# Reshaping a minibinder for a TrmB-family domain, one variant at a time

The target is the Transcription regulator TrmB N-terminal domain-containing protein from the DPANN group.

Target sequence: MKYLMKENNISKEIFNSLSPLEAQIIKALKMGKKYRVKDIYTLVKNKASKSSFSVLLDRLYKKGLVDRSVETAKGGVRFVYVLKQNKERFERNIVDSMIDKVIKKFGPKAIVYFDENLKKRHEK

Starting minibinder sequence: SNLTPRERRMISREVDRLLRIGFSVIFDLGAAMKAGEPQARINRLFQKVMDTFDEAEALQDMLDQ

Modelled complex:
């Protein structure tokens, strides 16, 4: 019965499963920059421990919100994280996907209600 | 279908009402995310969108049966 959001099940789970701290991390990261765990721990001022950030970044990697690579340095290897896509673009894709699915299901009357809301928000 | 014409009109009006609410909440969700509002509010708006359109779909399926 919930066919409308079937194609967005992964995005829905990702969005609904973000903890407040995970969302803070995504919001703080800049596109195109590489970050180590300690860089993110320093950047995001929070009560959580450095080891908690390691776990959270692994979760974000598994959710597809950051990319991860391994750097070799004297003293061993380490993970480096890069924001996979801009948070605003990700959020926009979710909203656009919801709108498209509703219009596909309900046809012309959904387009009317979409347009009504769009006009209302452009007018004061 | 076992629906009377009056029942069909009532259900159709309810679908229309739910669609208007649903689109209003979708735009609120988009604005909340862009404004960086608290995650708890964003999650509530997201769930309200899903619940609203799930209900509208269920009612539409009744009309289509």
């Amino acid at each position: 019965m919930k066919y409308l959001m079937k194609e967005n099940n992964i995005s829905k789970e990702i969005f609904n499963s973000l903890s407040p701290l995970e969302a803070q991390i995504i919001k703080a990261l800049k596109m195109g920059k590489k970050y180590r765990v300690k860089d993110i721990y320093t950047l995001v001022k929070n009560k959580a421990s450095k080891s908690s950030f390691s776990v959270l970044l692994d979760r974000l990697y598994k959710k597809g919100l950051v990319d991860r690579s391994v750097e070799t340095a004297k003293g061993g290897v380490r993970f480096v994280y890069v924001l996979k896509q801009n948070k605003e673009r990700f959020e926009r894709n979710i909203v656009d996907s919801m709108i498209d699915k509703v219009i596909k299901k309900f046809g012309p009357k959904a387009i009317v209600y979409f347009d009504e809301n769009l006009k209302k928000r452009h007018e004061k | 279908s076992n629906l009377t014409p009056r029942e069909r009109r009532m259900i159709s009006r309810e679908v229309d009402r739910l669609l208007r609410i649903g689109f209003s909440v979708i735009f609120d969700l988009g604005a909340a995310m862009k404004a960086g509002e608290p995650q708890a509010r964003i999650n509530r708006l997201f769930q309200k969108v899903m619940d609203t359109f799930d209900e509208a779909e269920a009612l539409q399926d009744m009309l289509d049966q």

The structures here are predicted, and each verdict on binding comes from how well a predicted interface rates, so nothing below has been measured.

## 1. D16L + I42M

Both substitutions are on the binder. D16, in helix 1, forms a salt bridge with the target's K109 and both hydrogen-bonds to and packs against Y113. I42, in helix 2, rests on the target's F15.

Against the baseline, the D16L + I42M variant loses on predicted affinity. The model gives no reliable placement for it, so its new contacts can't be read. Leucine has no charge to offer K109, which may be part of the problem, but I42M could contribute too. The starting design remains the baseline.

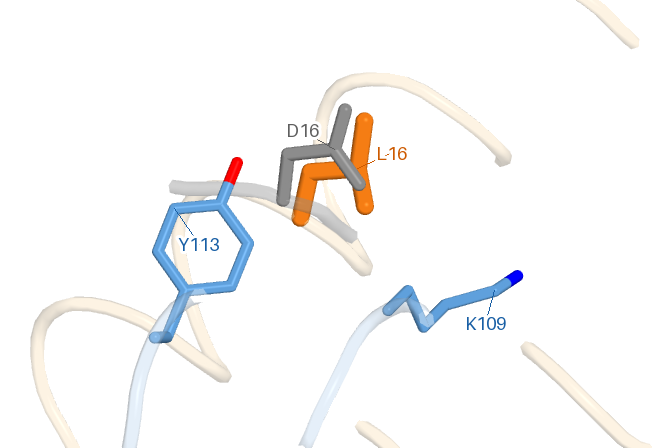
D16L on the binder, near K109 and Y113 of the target (old side chain gray, new one orange, target residues blue). In every panel, a dashed line is a polar contact in that particular model; the discussion ignores those that don't recur across predictions.

## 2. D16L + M33R

D16L returns, now joined by M33R. M33 lies near the end of helix 1 and touches the target's F15 and E91.

With D16L + M33R introduced, the predicted affinity of the binder for the target falls. L16 keeps only its packing on Y113. R33 gains a salt bridge with E91 and a contact with E88, but sits close to R92, another positive charge. The binder also shifts, and L19 loses K109 while F27 loses F114 and N117. A new salt bridge seemingly doesn't make up for these losses, though the two substitutions can't be separated. The baseline stands.

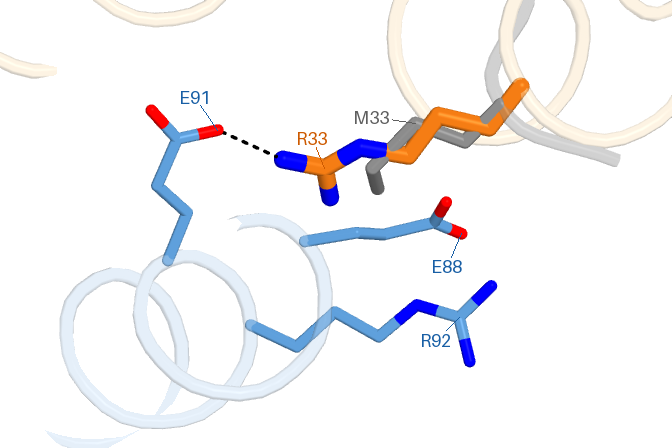
M33R on the binder, near target residues E88, E91 and R92.

## 3. F53Y

F53, in helix 2, packs on the target's V102. Tyrosine keeps the aromatic ring and adds a hydroxyl group.

The binding call for F53Y against the target is a predicted loss. Y53 still packs on V102 and picks up no other contact. The likely reason is that the added polar group gets nothing in return here. The baseline is unchanged.

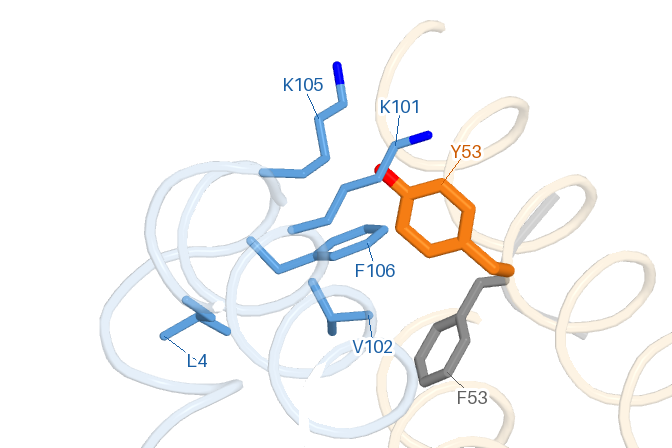
F53Y on the binder, beside K101, V102, K105 and F106 of the target.

## 4. L19H + F27L

Both positions are in helix 1. L19 packs on the target's F106, K109 and Y113, while F27 packs on F114, N117, L118 and R121.

Seemingly, the variant's predicted affinity for the target, compared with that of the baseline, is much lower. No dependable pose emerges. Histidine is more polar than leucine, and leucine is smaller than phenylalanine and lacks its ring, so either change could weaken the packing. The variant can't say which matters more, and it is not carried forward.

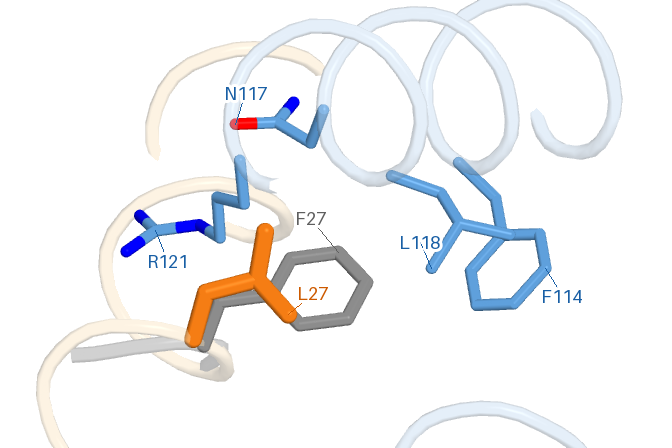
F27L on the binder, near F114, N117, L118 and R121 of the target.

## 5. V15I + F23W

V15, in helix 1, packs on the target's F106. Two turns along, F23 is surrounded by I99, V102, A110, Y113 and F114.

Binding to the target under V15I + F23W is predicted to be improved. I15 keeps its contact with F106. W23 trades V102 for I10 and N117, and its side chain hydrogen-bonds to the backbone of A110. The binder shifts, F46 gains E91 and V95, D54 gains a salt bridge with K101, and I26 loses I99. Tryptophan's larger aromatic surface and its added hydrogen bond plausibly help, although V15I may share the credit. This variant becomes the baseline.

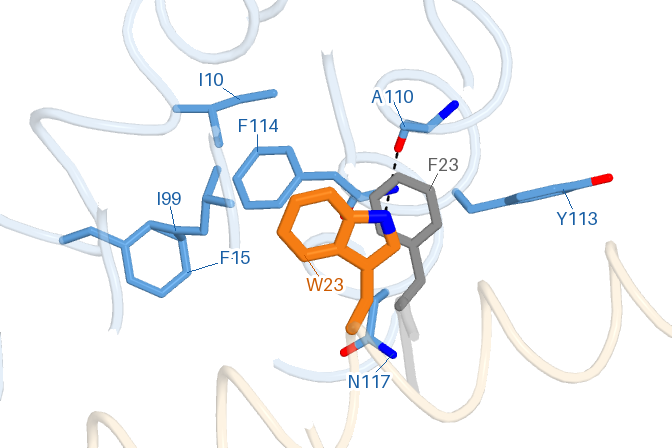
F23W on the binder, among target residues I10, I99, A110, Y113, F114 and N117.

## 6. W23R

This substitution tests the new W23, which packs on the target's I10, I99, A110, Y113, F114 and N117 and hydrogen-bonds to the backbone of A110.

It seems that the W23R variant binds the target far less strongly than the baseline, as modelled. The predicted placement is too uncertain to read. As the only change, W23R accounts for the drop: a charged side chain without a ring is probably a poor fit for such a largely hydrophobic, aromatic setting. The baseline keeps W23.

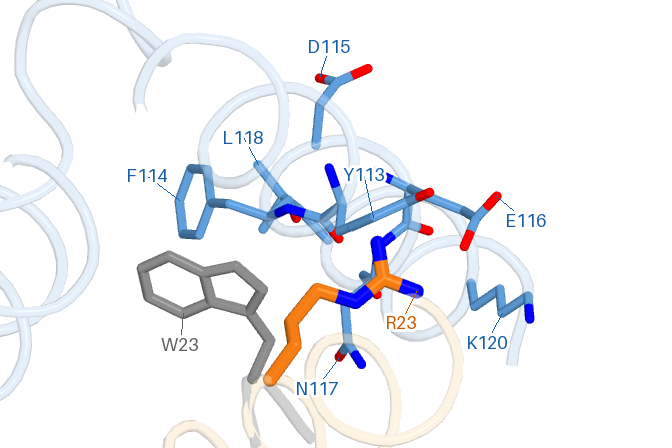
W23R on the binder, near target residues Y113, F114 and N117.

## 7. D16Q + F27W

D16 still has its salt bridge with K109 and its contacts with Y113. F27 now packs on the target's I14 as well as F114, N117, L118 and R121.

Against the baseline, the D16Q + F27W variant loses on predicted affinity by a wide margin. Again there is no trustworthy pose. Glutamine is polar but uncharged, so it can't form the salt bridge with K109, while tryptophan may be too bulky for the space F27 fills. Both remain possibilities, and the baseline is kept.

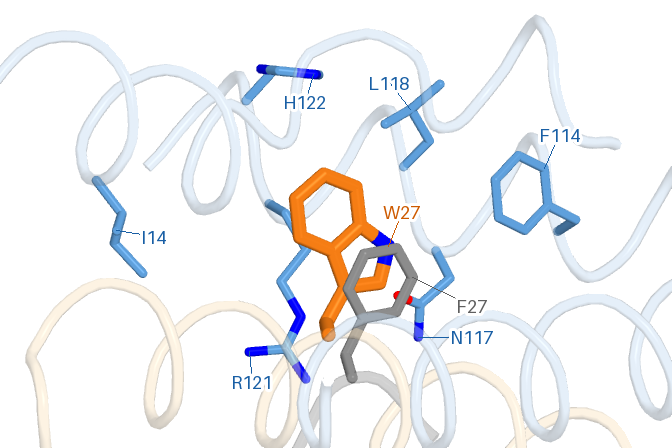
F27W on the binder, near I14, F114, N117, L118 and R121 of the target.

## 8. G22L + F53Y

G22, in helix 1, has no steady contact with the target. F53 packs on V102, and its change to tyrosine is the one already tried alone on the starting design.

With G22L + F53Y introduced, the predicted affinity of the binder for the target rises. L22 packs on V102, and Y53 now reaches K101, V102, K105 and F106. After a shift in pose, W23 gains V102 and I103, and L29 gains M98. In exchange, Q39 loses hydrogen bonds to K87 and E91, and S24 loses one to R121 while its backbone keeps another. The extra hydrophobic contact around V102 is a likely reason, though the two substitutions can't be credited separately. This is the new baseline.

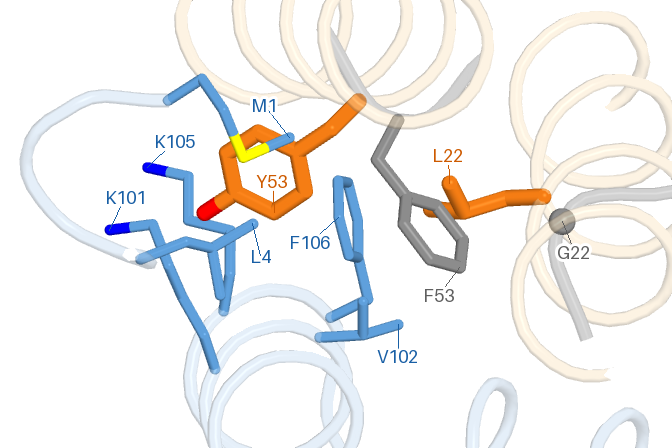
G22L and F53Y on the binder, around K101, V102, K105 and F106 of the target.

## 9. Q60L

Q60, in helix 2, packs on the target's K105 and F106.

The binding call for Q60L against the target is, on prediction, no change. L60 keeps both contacts. Nearby, D16 gains packing on K109 and E57 a salt bridge with K105, without a visible benefit. Losing the polar group seems to matter little while the same two neighbors stay covered. The baseline retains Q60.

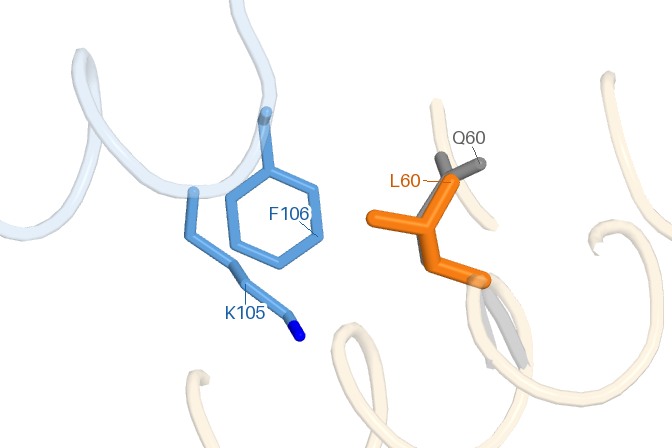
Q60L on the binder, beside K105 and F106 of the target.

## 10. L19V + Y53V

L19 packs on the target's F106, K109 and Y113. Y53 packs on K101, V102, K105 and F106.

Seemingly, the variant's predicted affinity for the target, compared with that of the baseline, is much lower. V19 holds F106 and Y113 and swaps K109 for A110. V53 is left with only faint contact to K101 and F106, and Q60 loses F106. Valine is smaller than either original residue, so lost packing is the probable cause, most visibly at position 53. The baseline stays.

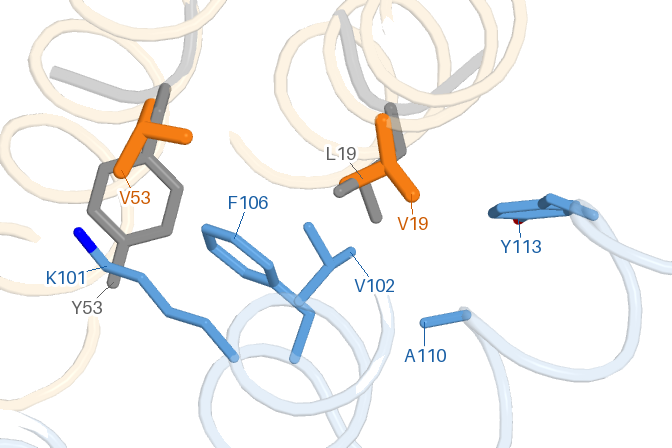
L19V and Y53V on the binder, near K101, V102, F106, A110 and Y113 of the target.

## 11. W23Y + S24V

W23 now packs on the target's I99, V102, I103, A110, Y113, F114 and N117, with its side-chain hydrogen bond to the backbone of A110. Next to it, S24 uses its own backbone to hydrogen-bond to R121.

Binding to the target under W23Y + S24V is predicted to be badly impaired. Y23 holds on to only Y113 and F114, and V24 has no steady contact. F27 also loses N117, while F46 gains F15. The smaller ring at position 23 probably leaves much of the surface uncovered, but S24V may add to the damage. The baseline is unchanged.

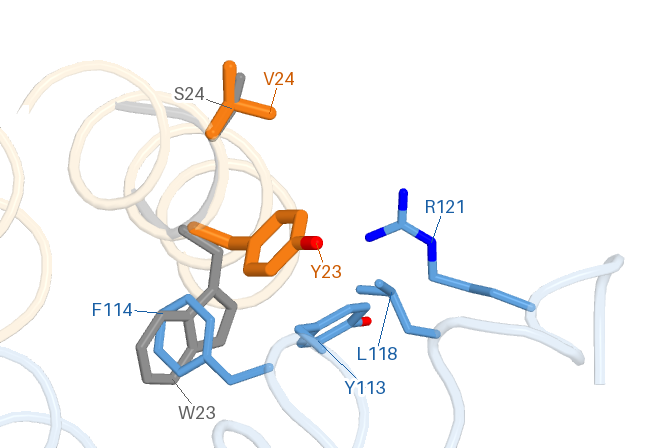
W23Y and S24V on the binder, near target residues Y113, F114, L118 and R121.

## 12. M33F

M33 currently packs on just one target residue, E91.

It seems that the M33F variant binds the target more strongly than the baseline, according to the predictions. F33 keeps E91 and adds I94 and V95. With no other change involved, the gain belongs to this substitution, and the likely reason is the added hydrophobic contact from the aromatic ring. M33F joins the baseline.

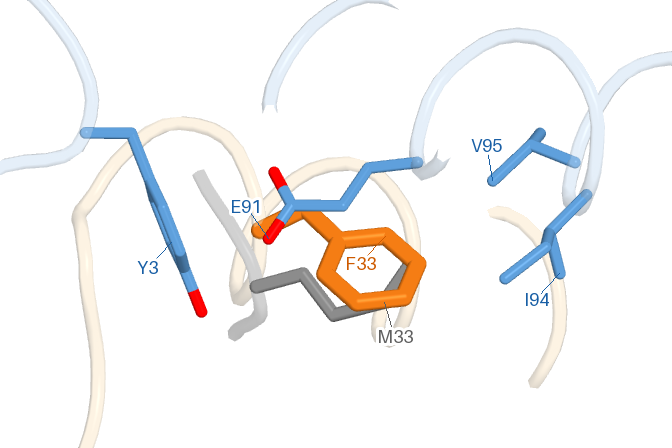
M33F on the binder, near E91, I94 and V95 of the target.

## 13. G30A

G30, in helix 1, only grazes the target's V95.

Against the baseline, the G30A variant ties on predicted affinity. A30 makes firmer contact with V95, but a single methyl group is probably too small an addition to register. G30 stays in the baseline.

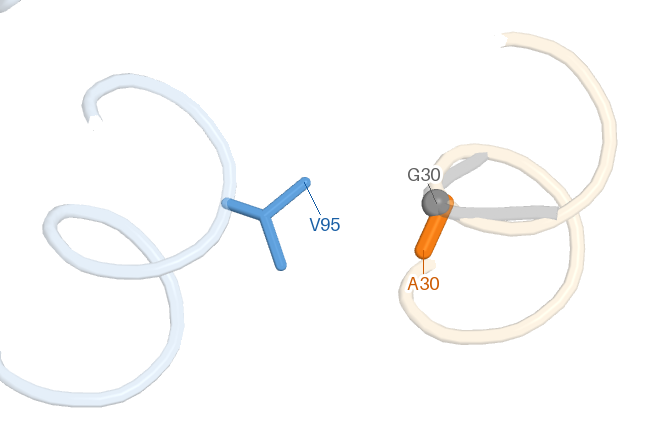
G30A on the binder, beside V95 of the target.

## 14. W23F + Y53I

W23 has the broad set of contacts described above, including the hydrogen bond to A110's backbone. Y53 packs on K101, V102, K105 and F106.

With W23F + Y53I introduced, the predicted affinity of the binder for the target falls. F23 keeps most of its neighbors but loses I103 and the hydrogen bond. I53 keeps K101 and V102 but loses K105 and F106. Small gains, I26 on I99 and E57 on F106, don't seem to compensate. Both positions give up aromatic surface or contacts, so the loss can't be pinned on one. The baseline holds.

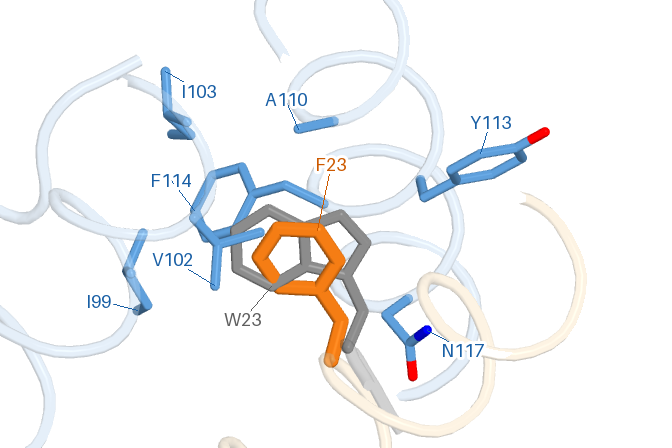
W23F on the binder, among I99, V102, I103, A110, Y113, F114 and N117 of the target.

## 15. S24D + K34Q

S24 hydrogen-bonds to R121 through its backbone. K34, also in helix 1, has no steady contact with the target.

The binding call for S24D + K34Q against the target is a predicted no change. D24 keeps the backbone hydrogen bond, and adds a salt bridge with R121 and a hydrogen bond to N117. Q34 still touches nothing steadily. The contacts alone don't explain why these additions bring no gain. The baseline stays.

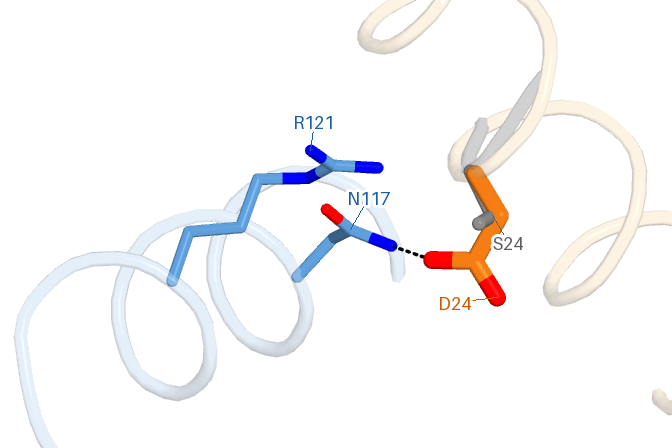
S24D on the binder, near N117 and R121 of the target.

## 16. D16S + W23F

D16 has its salt bridge with K109 and its contacts with Y113, and W23 its wide aromatic packing and hydrogen bond.

Seemingly, the variant's predicted affinity for the target, compared with that of the baseline, is lower. S16 keeps the hydrogen bond and packing with Y113 but, being uncharged, loses the salt bridge. F23 again misses I103 and the hydrogen bond to A110, while I26 gains I99. Either loss could be responsible. The baseline is retained.

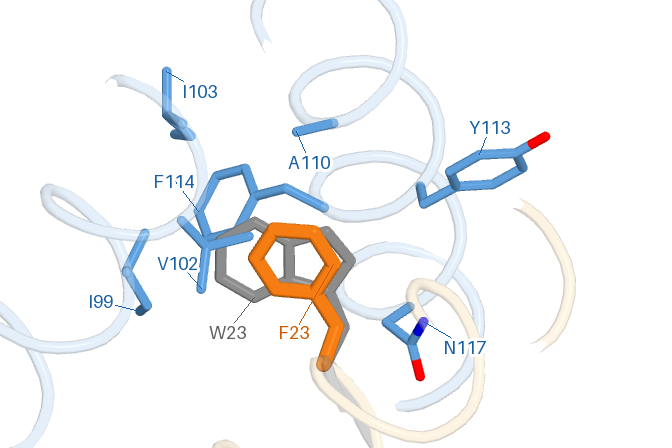
W23F on the binder, now paired with D16S, near I99, V102, I103, A110, Y113, F114 and N117 of the target.

## 17. M50N

M50, in helix 2, only brushes the target's M98.

Binding to the target under M50N is predicted to be preserved. N50 leaves M98 and lightly touches M1 instead. With so little contact before or after, a change in polarity probably has little to act on. The baseline keeps M50.

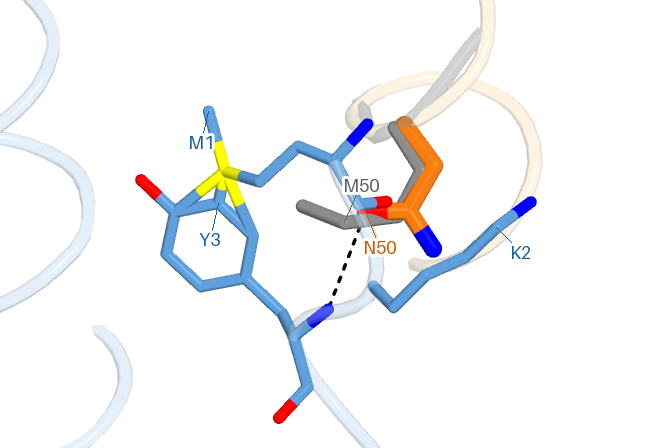
M50N on the binder, near M1, K2 and Y3 of the target.

## 18. L19K + G36Y

L19 packs on the target's F106, K109 and Y113. G36, in the loop between the helices, has no steady contact.

It seems that the L19K + G36Y variant binds the target far less strongly than the baseline, in the model's estimate. No reliable pose results. Lysine would bring a positive charge close to K109, a plausible source of trouble, though G36Y can't be ruled out. The baseline does not change.

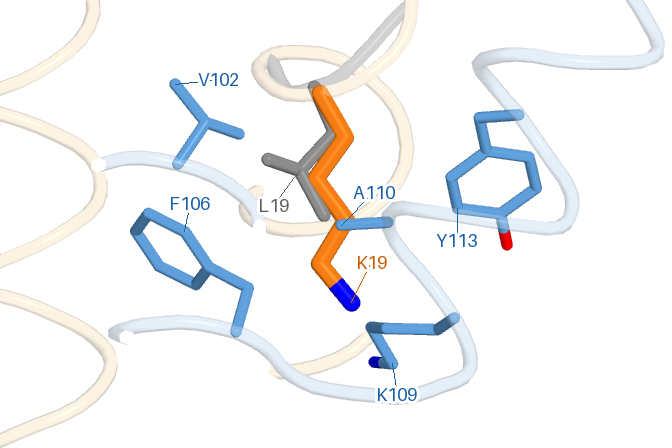
L19K on the binder, near F106, K109, A110 and Y113 of the target.

## The best design

The best design is the M33F variant, which also carries V15I, G22L, F23W and F53Y. Its predicted affinity is far higher than that of the starting design.

Final minibinder sequence: SNLTPRERRMISREIDRLLRILWSVIFDLGAAFKAGEPQARINRLFQKVMDTYDEAEALQDMLDQ

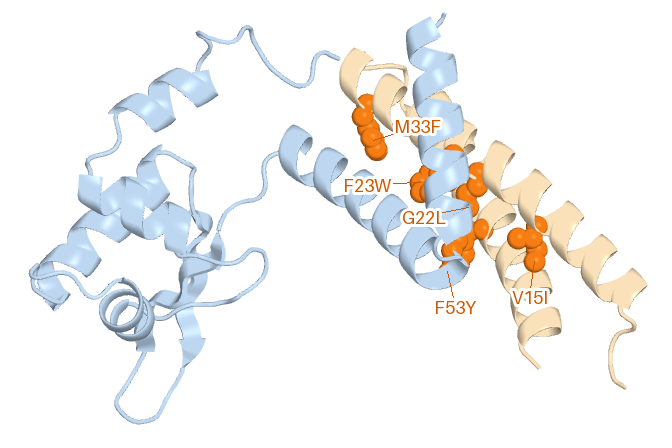
The whole final complex, with the target pale blue, the binder pale orange and the side chains that differ from the start shown as orange spheres.

## What this target wants from a binder

The predictions favor a broad hydrophobic face on helix 1, backed by helix 2 and edged with well-placed charges.

Position 23 is the clearest case. It wants tryptophan, which covers the target from I99 to N117 and hydrogen-bonds to A110's backbone. Arginine alone is costly there, and tyrosine and phenylalanine appear only in losing pairs. Position 33 favors phenylalanine against E91, I94 and V95, while arginine there came in a losing pair.

Positions 19 and 27 look best left as leucine and phenylalanine. Every variant that changed either fell far behind, though always with a second substitution present. Position 16 seems to want aspartate, for K109 and Y113: leucine, glutamine and serine all lost, again only in pairs.

Position 53 depends on its surroundings. Tyrosine lost alone on the starting design but was part of a gain alongside L22, and valine and isoleucine later appeared in losing pairs.

Positions 30, 50 and 60 tolerate the single changes tried, so they offer little leverage. Position 24 accepts aspartate in a neutral pair, but valine there came in a losing one.

What to avoid, then, is placing charge in the hydrophobic center, trimming large side chains that fill it, or giving up the negative charge facing K109. A new contact, even a salt bridge, is no guarantee of a better prediction.